# Mutating an antibody Fv against a Desulfobacterales Zn ribbon protein

Target, a putative nucleic acid-binding Zn ribbon protein from Desulfobacterales: MSRPRYRNEQFSHISDVLSALVGQLRRESHSDLSRIQQIWQSILDPVLAENSRPAALKNDVLLVHVASSTVTQQMRFLTPGVIEQINRVMGEGRIRRIHYKIGTVSSSADS

Starting antibody Fv: VH: EVQLQQSGTVLARPGASVKMSCEASGYTSTEYYMHWLKKRPGQGLEWIGTIFLADGSASYNQRFKGKAKLTAVTSTSTAYMELSSLTNEDSAVYYCTRRSAVQTLYNRSVYWGQGTTLTVSS VL: DIQMTQTTSSLSASLGDRVTISCRASQDINKLLTWYQQKPDGTVKLLIYYASNLESGVPSRFSGSGSGTDYSLTISNLEQEDVANYFCQQYFKLPLTFGGGTKLEIK

This is the structural model for those sequences.
């Protein structure tokens, strides 16, 4: 039990501020991915949008799940344009790279 | 400045096959989808399918699998649609439309061909 | 398949009028809807995308609204050049589907 939440409560004012800050940072990151997911169908032809899904965002690298290797190749042609459109919404430099992985493209399970 | 020129009117007999074309002129990028649409009198437009011009990958409306075959020649920016085993139900105007695969969130350009009329009669 | 319905097939109005054309989807399409204008010469122009966003170069007298399953195109201050067929298209799911169109005429 080297760093349980109970120990942070011993210094309740400082630990409350730190807990709120961590929660805010997590909400902001989760919000960024959700915003990208919301605009995804607006920035891609429906063929690509239906066969791909932004799945995770770590720092400035977006992970996109794709349904097949054909979709991967098409997305690779388009990556600079996709980054540009995302960054118009999110701010310049928000996304610098997209990593593609064959995986689930359904939004029925949030992961 | 982008223009889509479709091939001319086709008269055909039942059971035949026809191949029609849609040529893009102007900007020569191939990183776009060419969509094909069917318009019959008294009915709304139907989506037949699409082809990504850069790699020739096609996707079809299930209703048109086996009826339509989409191909492309990247070097001439030309998409083709072949319709097989023609019936009277295939008599329609067929449109090609070009859409960029990545579109701006704040404007969107879509280009339409003039249409190709197909009449199937015995 | 998502069915798109425009119940009014033709509409007659006077110059300067305001008209509203409706489009209903058979399920929620999350505003992923486009409005098109087809002129009598057959040319087609995109007017509105994402239900309410005006395409560059389209006059501001055109506007779109709606969410969920119900959408509309409004044309204010009608001009003679607005004589056309207007139809909606959803791009939420494949297959892409279209409304049947509404022909607008000027009295």

The site comprised a largely helical stretch from target Q41 to E50, interrupted by a loop at L44 and D45, and a helical face bearing target Q74, F77, L78, V82 and Q85. Binder residues are labelled heavy or light and numbered sequentially along each chain. All structures and binding outcomes were computed rather than measured. The baseline in each trial was the best design up to that point.

## Trial 1

When Y to G at heavy position 33 was introduced, predicted affinity fell sharply. The tyrosine had rested against target D45, V47 and L48 and hydrogen-bonded to Q74. The variant could not be placed reliably on the target, plausibly because glycine removed this support.

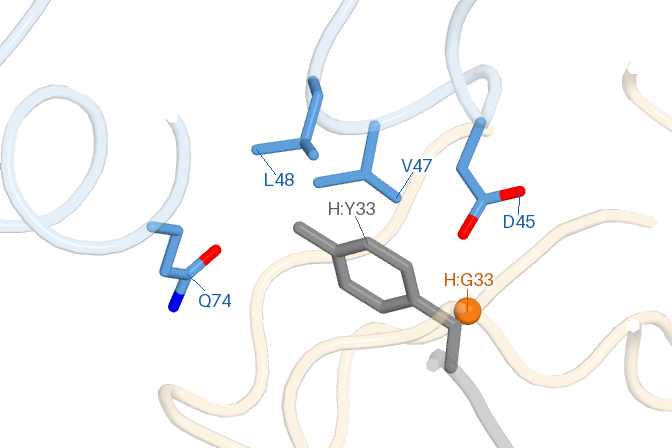
Y to G at heavy position 33, with the old side chain gray, the new residue orange, and target D45, V47, L48 and Q74 blue. Here and below, any dashes link polar atoms that lie close in one sampled model; the text follows the consensus of the predictions, so the two can differ.

## Trial 2

Relative to the baseline, Q to M at heavy position 103 left the predicted association about the same. Methionine kept the backbone hydrogen bond with target I43 and added packing against L44 and D45. The extra contact brought no clear benefit, and the mutation was not kept.

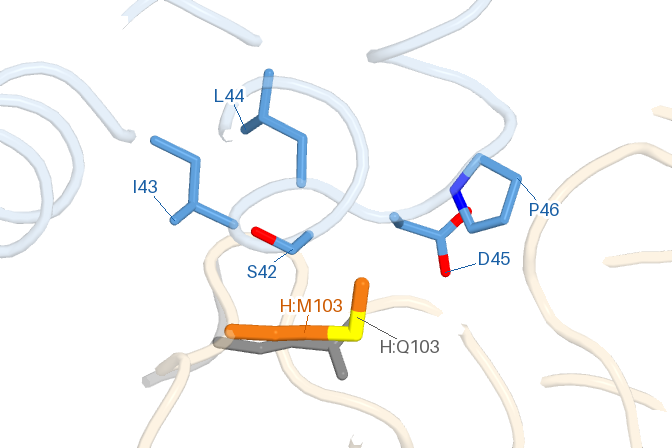
Q to M at heavy position 103, beside target I43, L44 and D45.

## Trial 3

The binder with V to A at heavy position 102 was expected to bind less avidly than the baseline. Valine had covered target L78, G81 and V82, whereas alanine only grazed L78. Although new contacts formed elsewhere, heavy A101 and Q103 lost their backbone hydrogen bonds with target D45 and I43. Valine's nonpolar bulk probably helped seat CDR-H3.

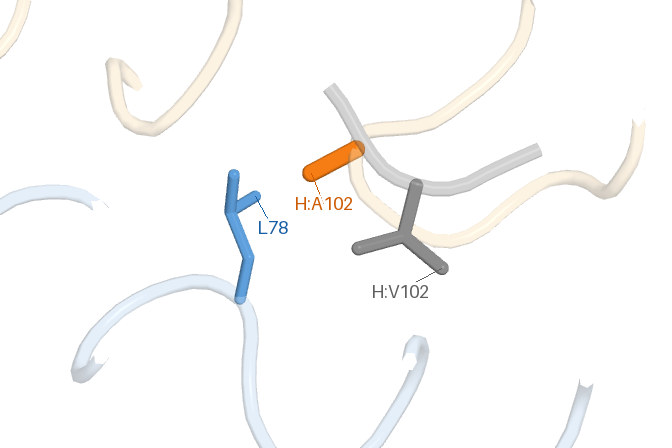
V to A at heavy position 102, near target L78, with the old binder overlaid on the new pose.

## Trial 4

Computed against the baseline, F to V at heavy position 52, V to N at heavy 102 and L to F at light 32 were strongly negative for binding. Heavy F52 had touched target Q74, and light L32 target Q41. No dependable pose emerged. Polar asparagine may have suited the patch around target L78 poorly, but its effect was not isolated.

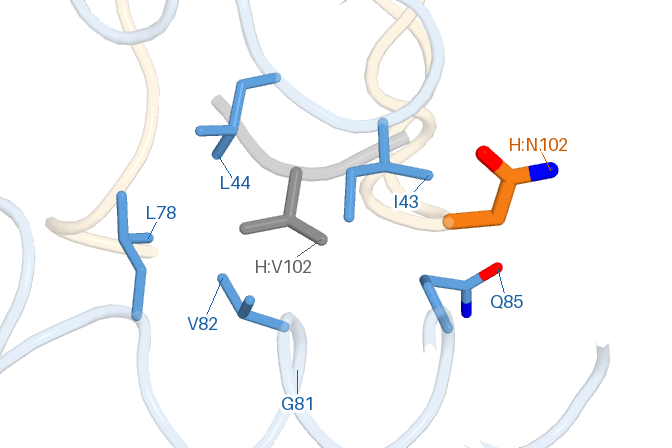
V to N at heavy position 102, overlaid on the earlier pose near target L78, G81 and V82.

## Trial 5

Together, S to G at heavy position 100, Y to M at heavy 106 and R to L at heavy 108 made the modelled binder far less sticky. Heavy Y106 had leaned on target R88, while the other replaced residues made little contact. The variant's placement was uncertain, and those modest contacts did not explain so large a loss.

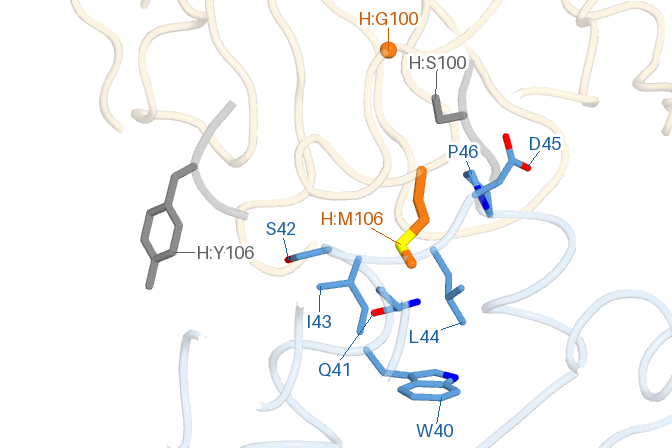
Y to M at heavy position 106 and S to G at heavy 100, overlaid on the earlier pose near target W40 through P46.

## Trial 6

When L to V at heavy position 105 was introduced, predicted affinity held roughly steady. Leucine's packing against target S42 and I43 disappeared, as did its backbone hydrogen bond to target Q85, suggesting that they contributed little. The baseline kept leucine.

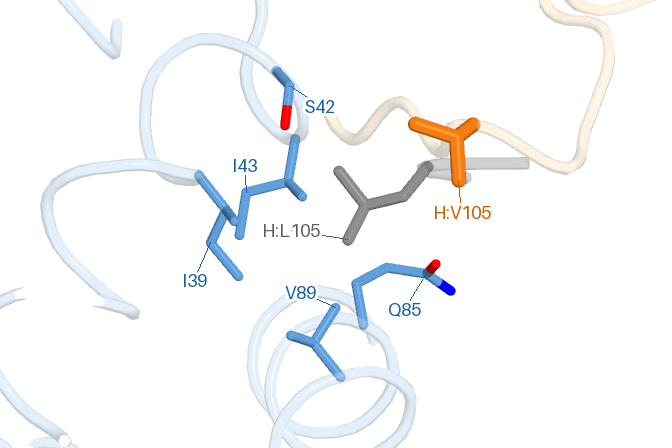
L to V at heavy position 105, with target S42, I43 and Q85.

## Trial 7

Relative to the baseline, H to T at heavy position 35, Q to E at heavy 103 and F to W at light 92 greatly weakened the predicted association. The original residues had hydrogen-bonded to target D45, I43 and Q41, respectively, the latter two through the backbone. Removing a partner of target D45 while adding negative charge nearby may have hurt, though no reliable pose was available to check this.

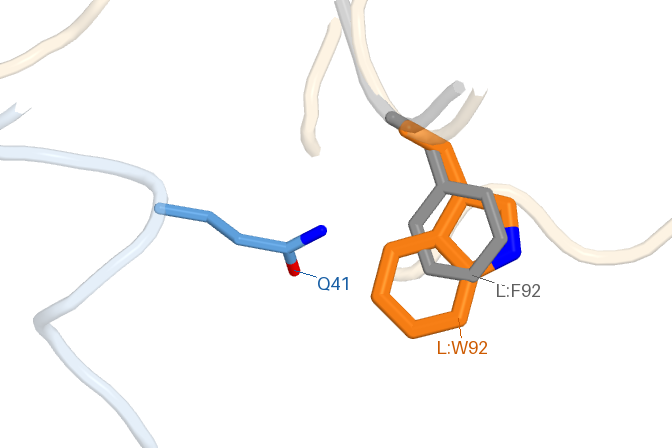
F to W at light position 92, overlaid on the earlier pose beside target Q41.

## Trial 8

The binder with D to Y at heavy position 55, L to D at light 32 and L to H at light 94 was expected to bind far less avidly. Heavy D55 had hydrogen-bonded to target Q74, light L32 had touched target Q41, and light L94 had covered target P46, V47 and E50. The variant had no convincing placement, and the loss could not be assigned to one mutation.

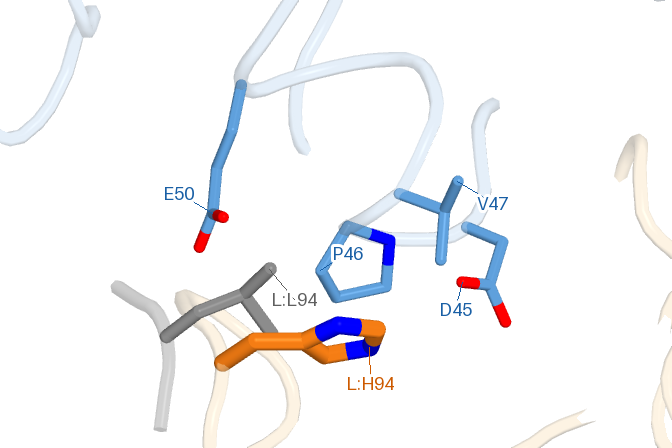
L to H at light position 94, with target P46, V47 and E50.

## Trial 9

For H to W at heavy position 35, T to I at heavy 50 and K to H at light 93, the computed effect on binding was strongly negative. Heavy T50 and light K93 had only brushed the target, whereas heavy H35 had hydrogen-bonded to target D45. Bulky tryptophan may have disrupted that pairing, but the new geometry remained unresolved.

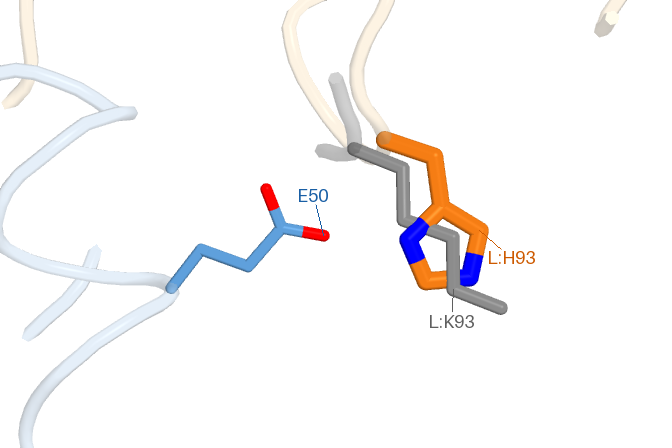
K to H at light position 93, overlaid on the earlier pose near target E50.

## Trial 10

Changing Y to F at heavy position 33 made the modelled binder stickier. The ring still lay against target D45, V47 and L48, and now packed against target Q74 instead of hydrogen-bonding to it. Heavy D55 also lost its bond to target Q74. Burying the hydroxyl may have cost more in lost hydration than its bond repaid. This variant became the baseline.

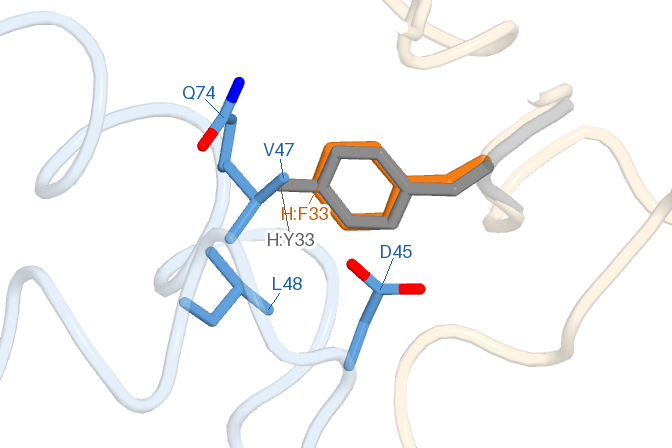
Y to F at heavy position 33, among target D45, V47, L48 and Q74.

## Trial 11

When E to L at heavy position 31, Q to I at heavy 103 and Y to D at heavy 106 were introduced, predicted affinity rose. Heavy L31 reached target L78 as well as F77. Heavy I103 kept its backbone bond and added packing against target I43 and L44. Heavy 106 made no stable contact in either model. Better nonpolar coverage was a plausible cause, although no mutation was isolated. All three were carried forward.

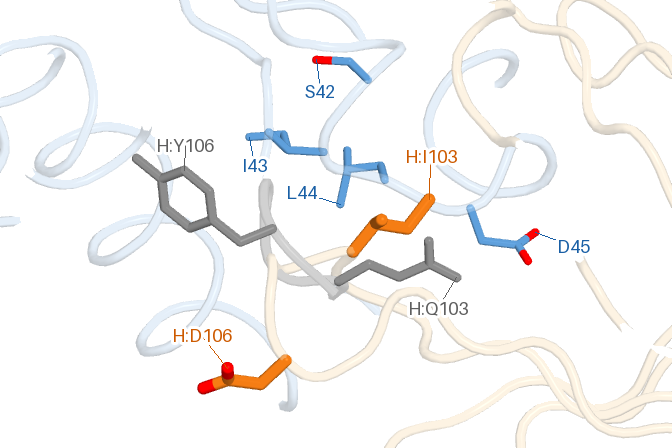
Q to I at heavy position 103 and Y to D at heavy 106, with target S42 through D45 and the old binder overlaid on the new pose.

## Trial 12

Relative to the baseline, S to D at heavy position 57, L to F at light 54 and L to A at light 94 greatly weakened the predicted association. Heavy D57 preserved the bond to target Q74, and light 54 stayed out of steady contact. Light A94 kept its backbone bond but no longer packed against target V47 and E50, while heavy F52, A54 and D55 lost contact with target F77. Either loss of packing could have contributed.

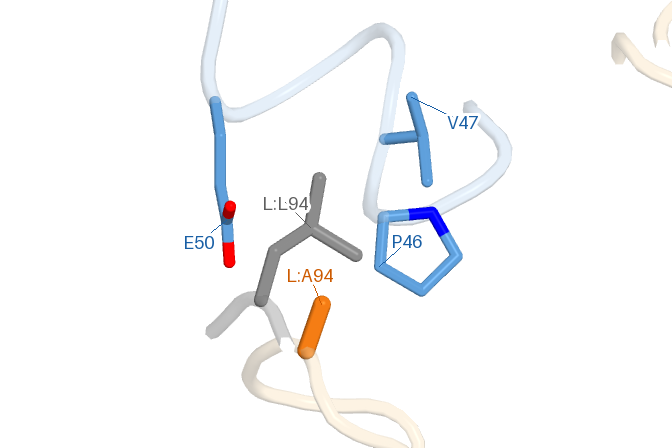
L to A at light position 94, with target P46, V47 and E50.

## Trial 13

The binder with F to I at heavy position 33, L to Q at light 32 and L to I at light 96 was expected to bind far less avidly. Heavy I33 reached only target D45, giving up V47, L48 and Q74. Light Q32 lost target S42, while light I96 still met target P46. The missing aromatic ring was a likely, though unisolated, cause.

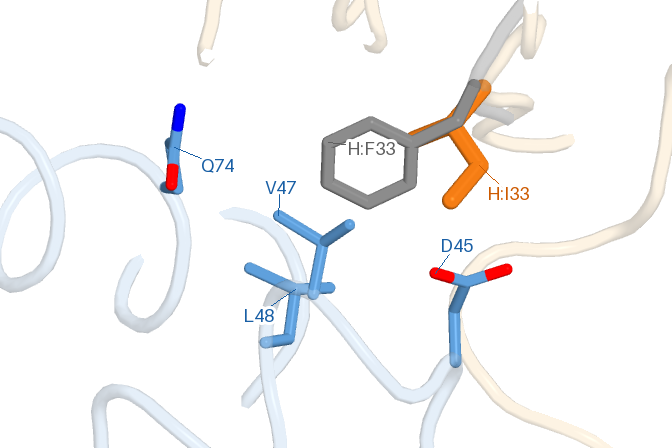
F to I at heavy position 33, with target D45, V47, L48 and Q74.

## Trial 14

Computed against the baseline, T to Q at heavy position 50, Y to F at light 50 and L to R at light 94 were negative for binding. Heavy Q50 gained a hydrogen bond to target D45, light F50 reached target S42, and light R94 formed a salt bridge with target E50. However, heavy R99 lost its salt bridge with target D45, which may have helped outweigh those gains.

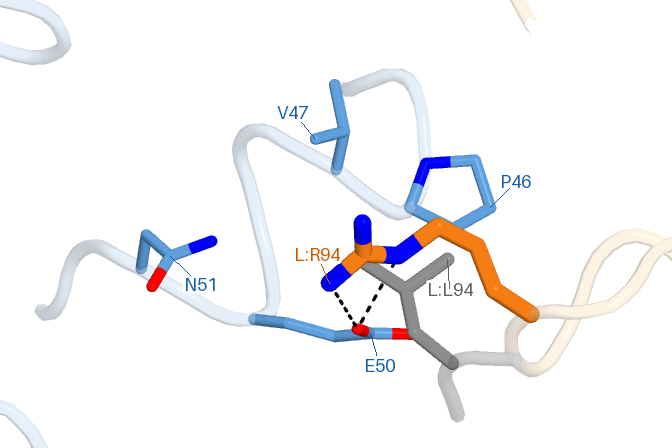
L to R at light position 94, with target P46, V47, E50 and N51.

## Trial 15

Changing F to Y at heavy position 33 rendered the modelled binder less sticky. Hydrogen bonds from heavy Y33 and D55 to target Q74 returned, but heavy T50 slipped off target V47 and heavy D55 off target F77. As in trial 10, the position appeared to prefer a ring without the hydroxyl.

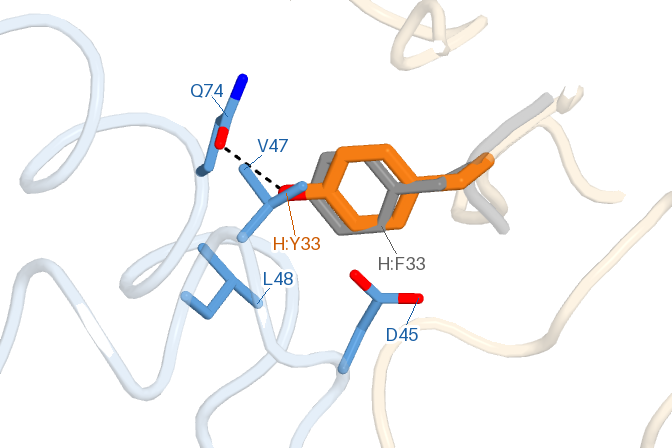
F to Y at heavy position 33, with target D45, V47, L48 and Q74.

## Trial 16

When S to K at heavy position 100, I to Q at heavy 103 and T to P at heavy 104 were introduced, predicted affinity rose. Heavy Q103 traded packing for a hydrogen bond to the target L44 backbone. Heavy K100, like serine, only skimmed target D45, and heavy P104 touched target Q85 more lightly than threonine had. Nearby, heavy V102, L105 and R108 regained contacts with target V82, I43 and S42, respectively. The mutations may together have improved the loop's shape, and they entered the baseline.

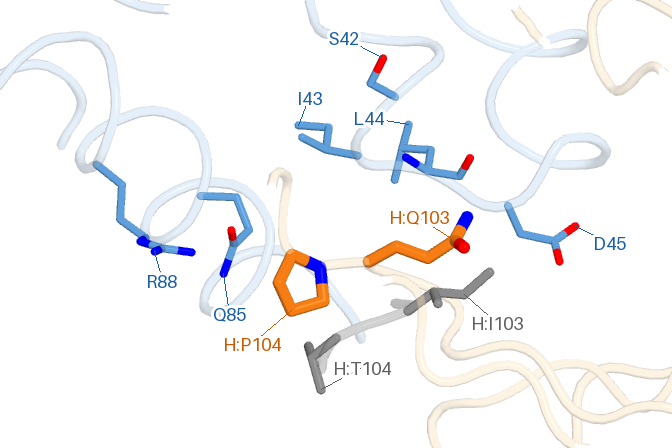
I to Q at heavy position 103 and T to P at heavy 104, with target I43, L44, Q85 and R88.

## Trial 17

Relative to the baseline, L to Y at light position 94 weakened the predicted association. Tyrosine retained leucine's contacts with target V47 and E50, reached target P46 and hydrogen-bonded to the target V47 backbone. These contacts did not explain the decline, though the larger, more polar group may have been costlier to accommodate.

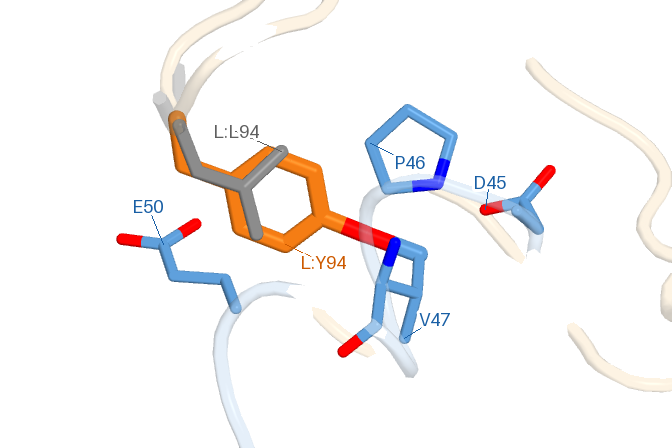
L to Y at light position 94, with target P46, V47 and E50.

## Trial 18

The binder with F to Y at heavy position 33, S to T at heavy 57 and L to P at heavy 105 was expected to bind less avidly. Heavy Y33 gained a hydrogen bond to target Q74, while heavy T57 lost one and touched target T70. Heavy P105 kept target I43 but released L18 and S42. The result agreed with the earlier tyrosine comparisons, although the other mutations may have contributed.

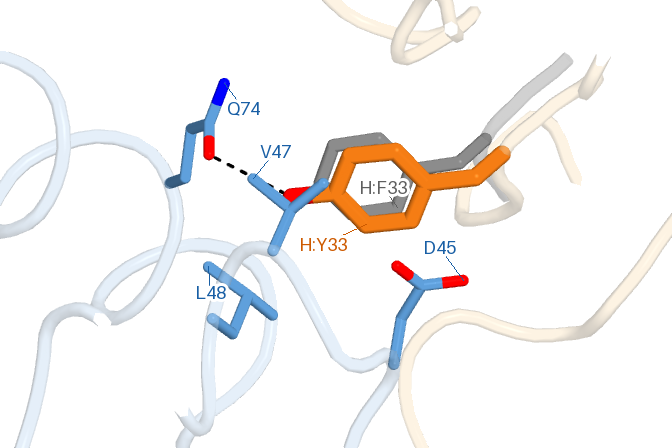
F to Y at heavy position 33, beside target D45, V47, L48 and Q74.

## What the target wanted from a binder

The best design came from trial 16: VH: EVQLQQSGTVLARPGASVKMSCEASGYTSTLYFMHWLKKRPGQGLEWIGTIFLADGSASYNQRFKGKAKLTAVTSTSTAYMELSSLTNEDSAVYYCTRRKAVQPLDNRSVYWGQGTTLTVSS VL: DIQMTQTTSSLSASLGDRVTISCRASQDINKLLTWYQQKPDGTVKLLIYYASNLESGVPSRFSGSGSGTDYSLTISNLEQEDVANYFCQQYFKLPLTFGGGTKLEIK

It carried E to L at position 31, Y to F at 33, S to K at 100, T to P at 104 and Y to D at 106, all in the heavy chain. Its interface was modelled confidently, and its predicted binding far exceeded that of the start.

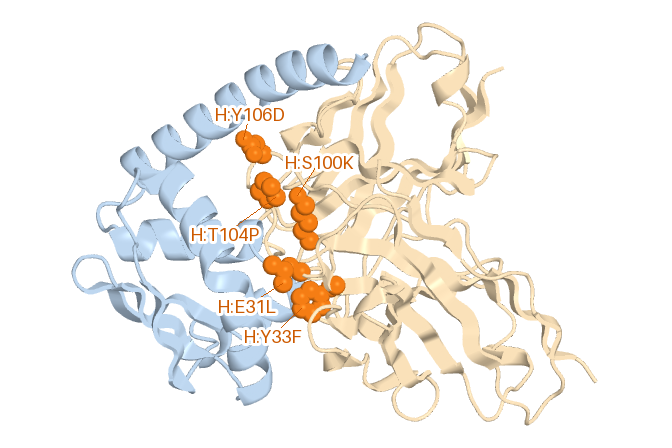
The final complex, with the target pale blue, the binder pale orange and side chains differing from the start as orange spheres.

The predictions favored well-fitted nonpolar side chains at three positions: phenylalanine at heavy 33 against target V47 and L48, valine at heavy 102 against target L78, G81 and V82, and leucine at light 94 against target V47 and E50. Single mutations supported each preference.

Other features of the favored design were less directly tested. Heavy L31 and F52 covered target F77 and L78, heavy H35 and R99 gave target D45 polar partners, and heavy D106 paired with target R88. CDR-H3 made backbone hydrogen bonds with target I43 and D45, while tolerating some side-chain variation at heavy 103 and 105.

The predictions argued against shrinking heavy 33 or 102, restoring the hydroxyl at heavy 33, or placing tyrosine at light 94. Combinations that replaced heavy H35 or light L94 also fared poorly. An added hydrogen bond or salt bridge was not in itself a sign of stronger predicted binding.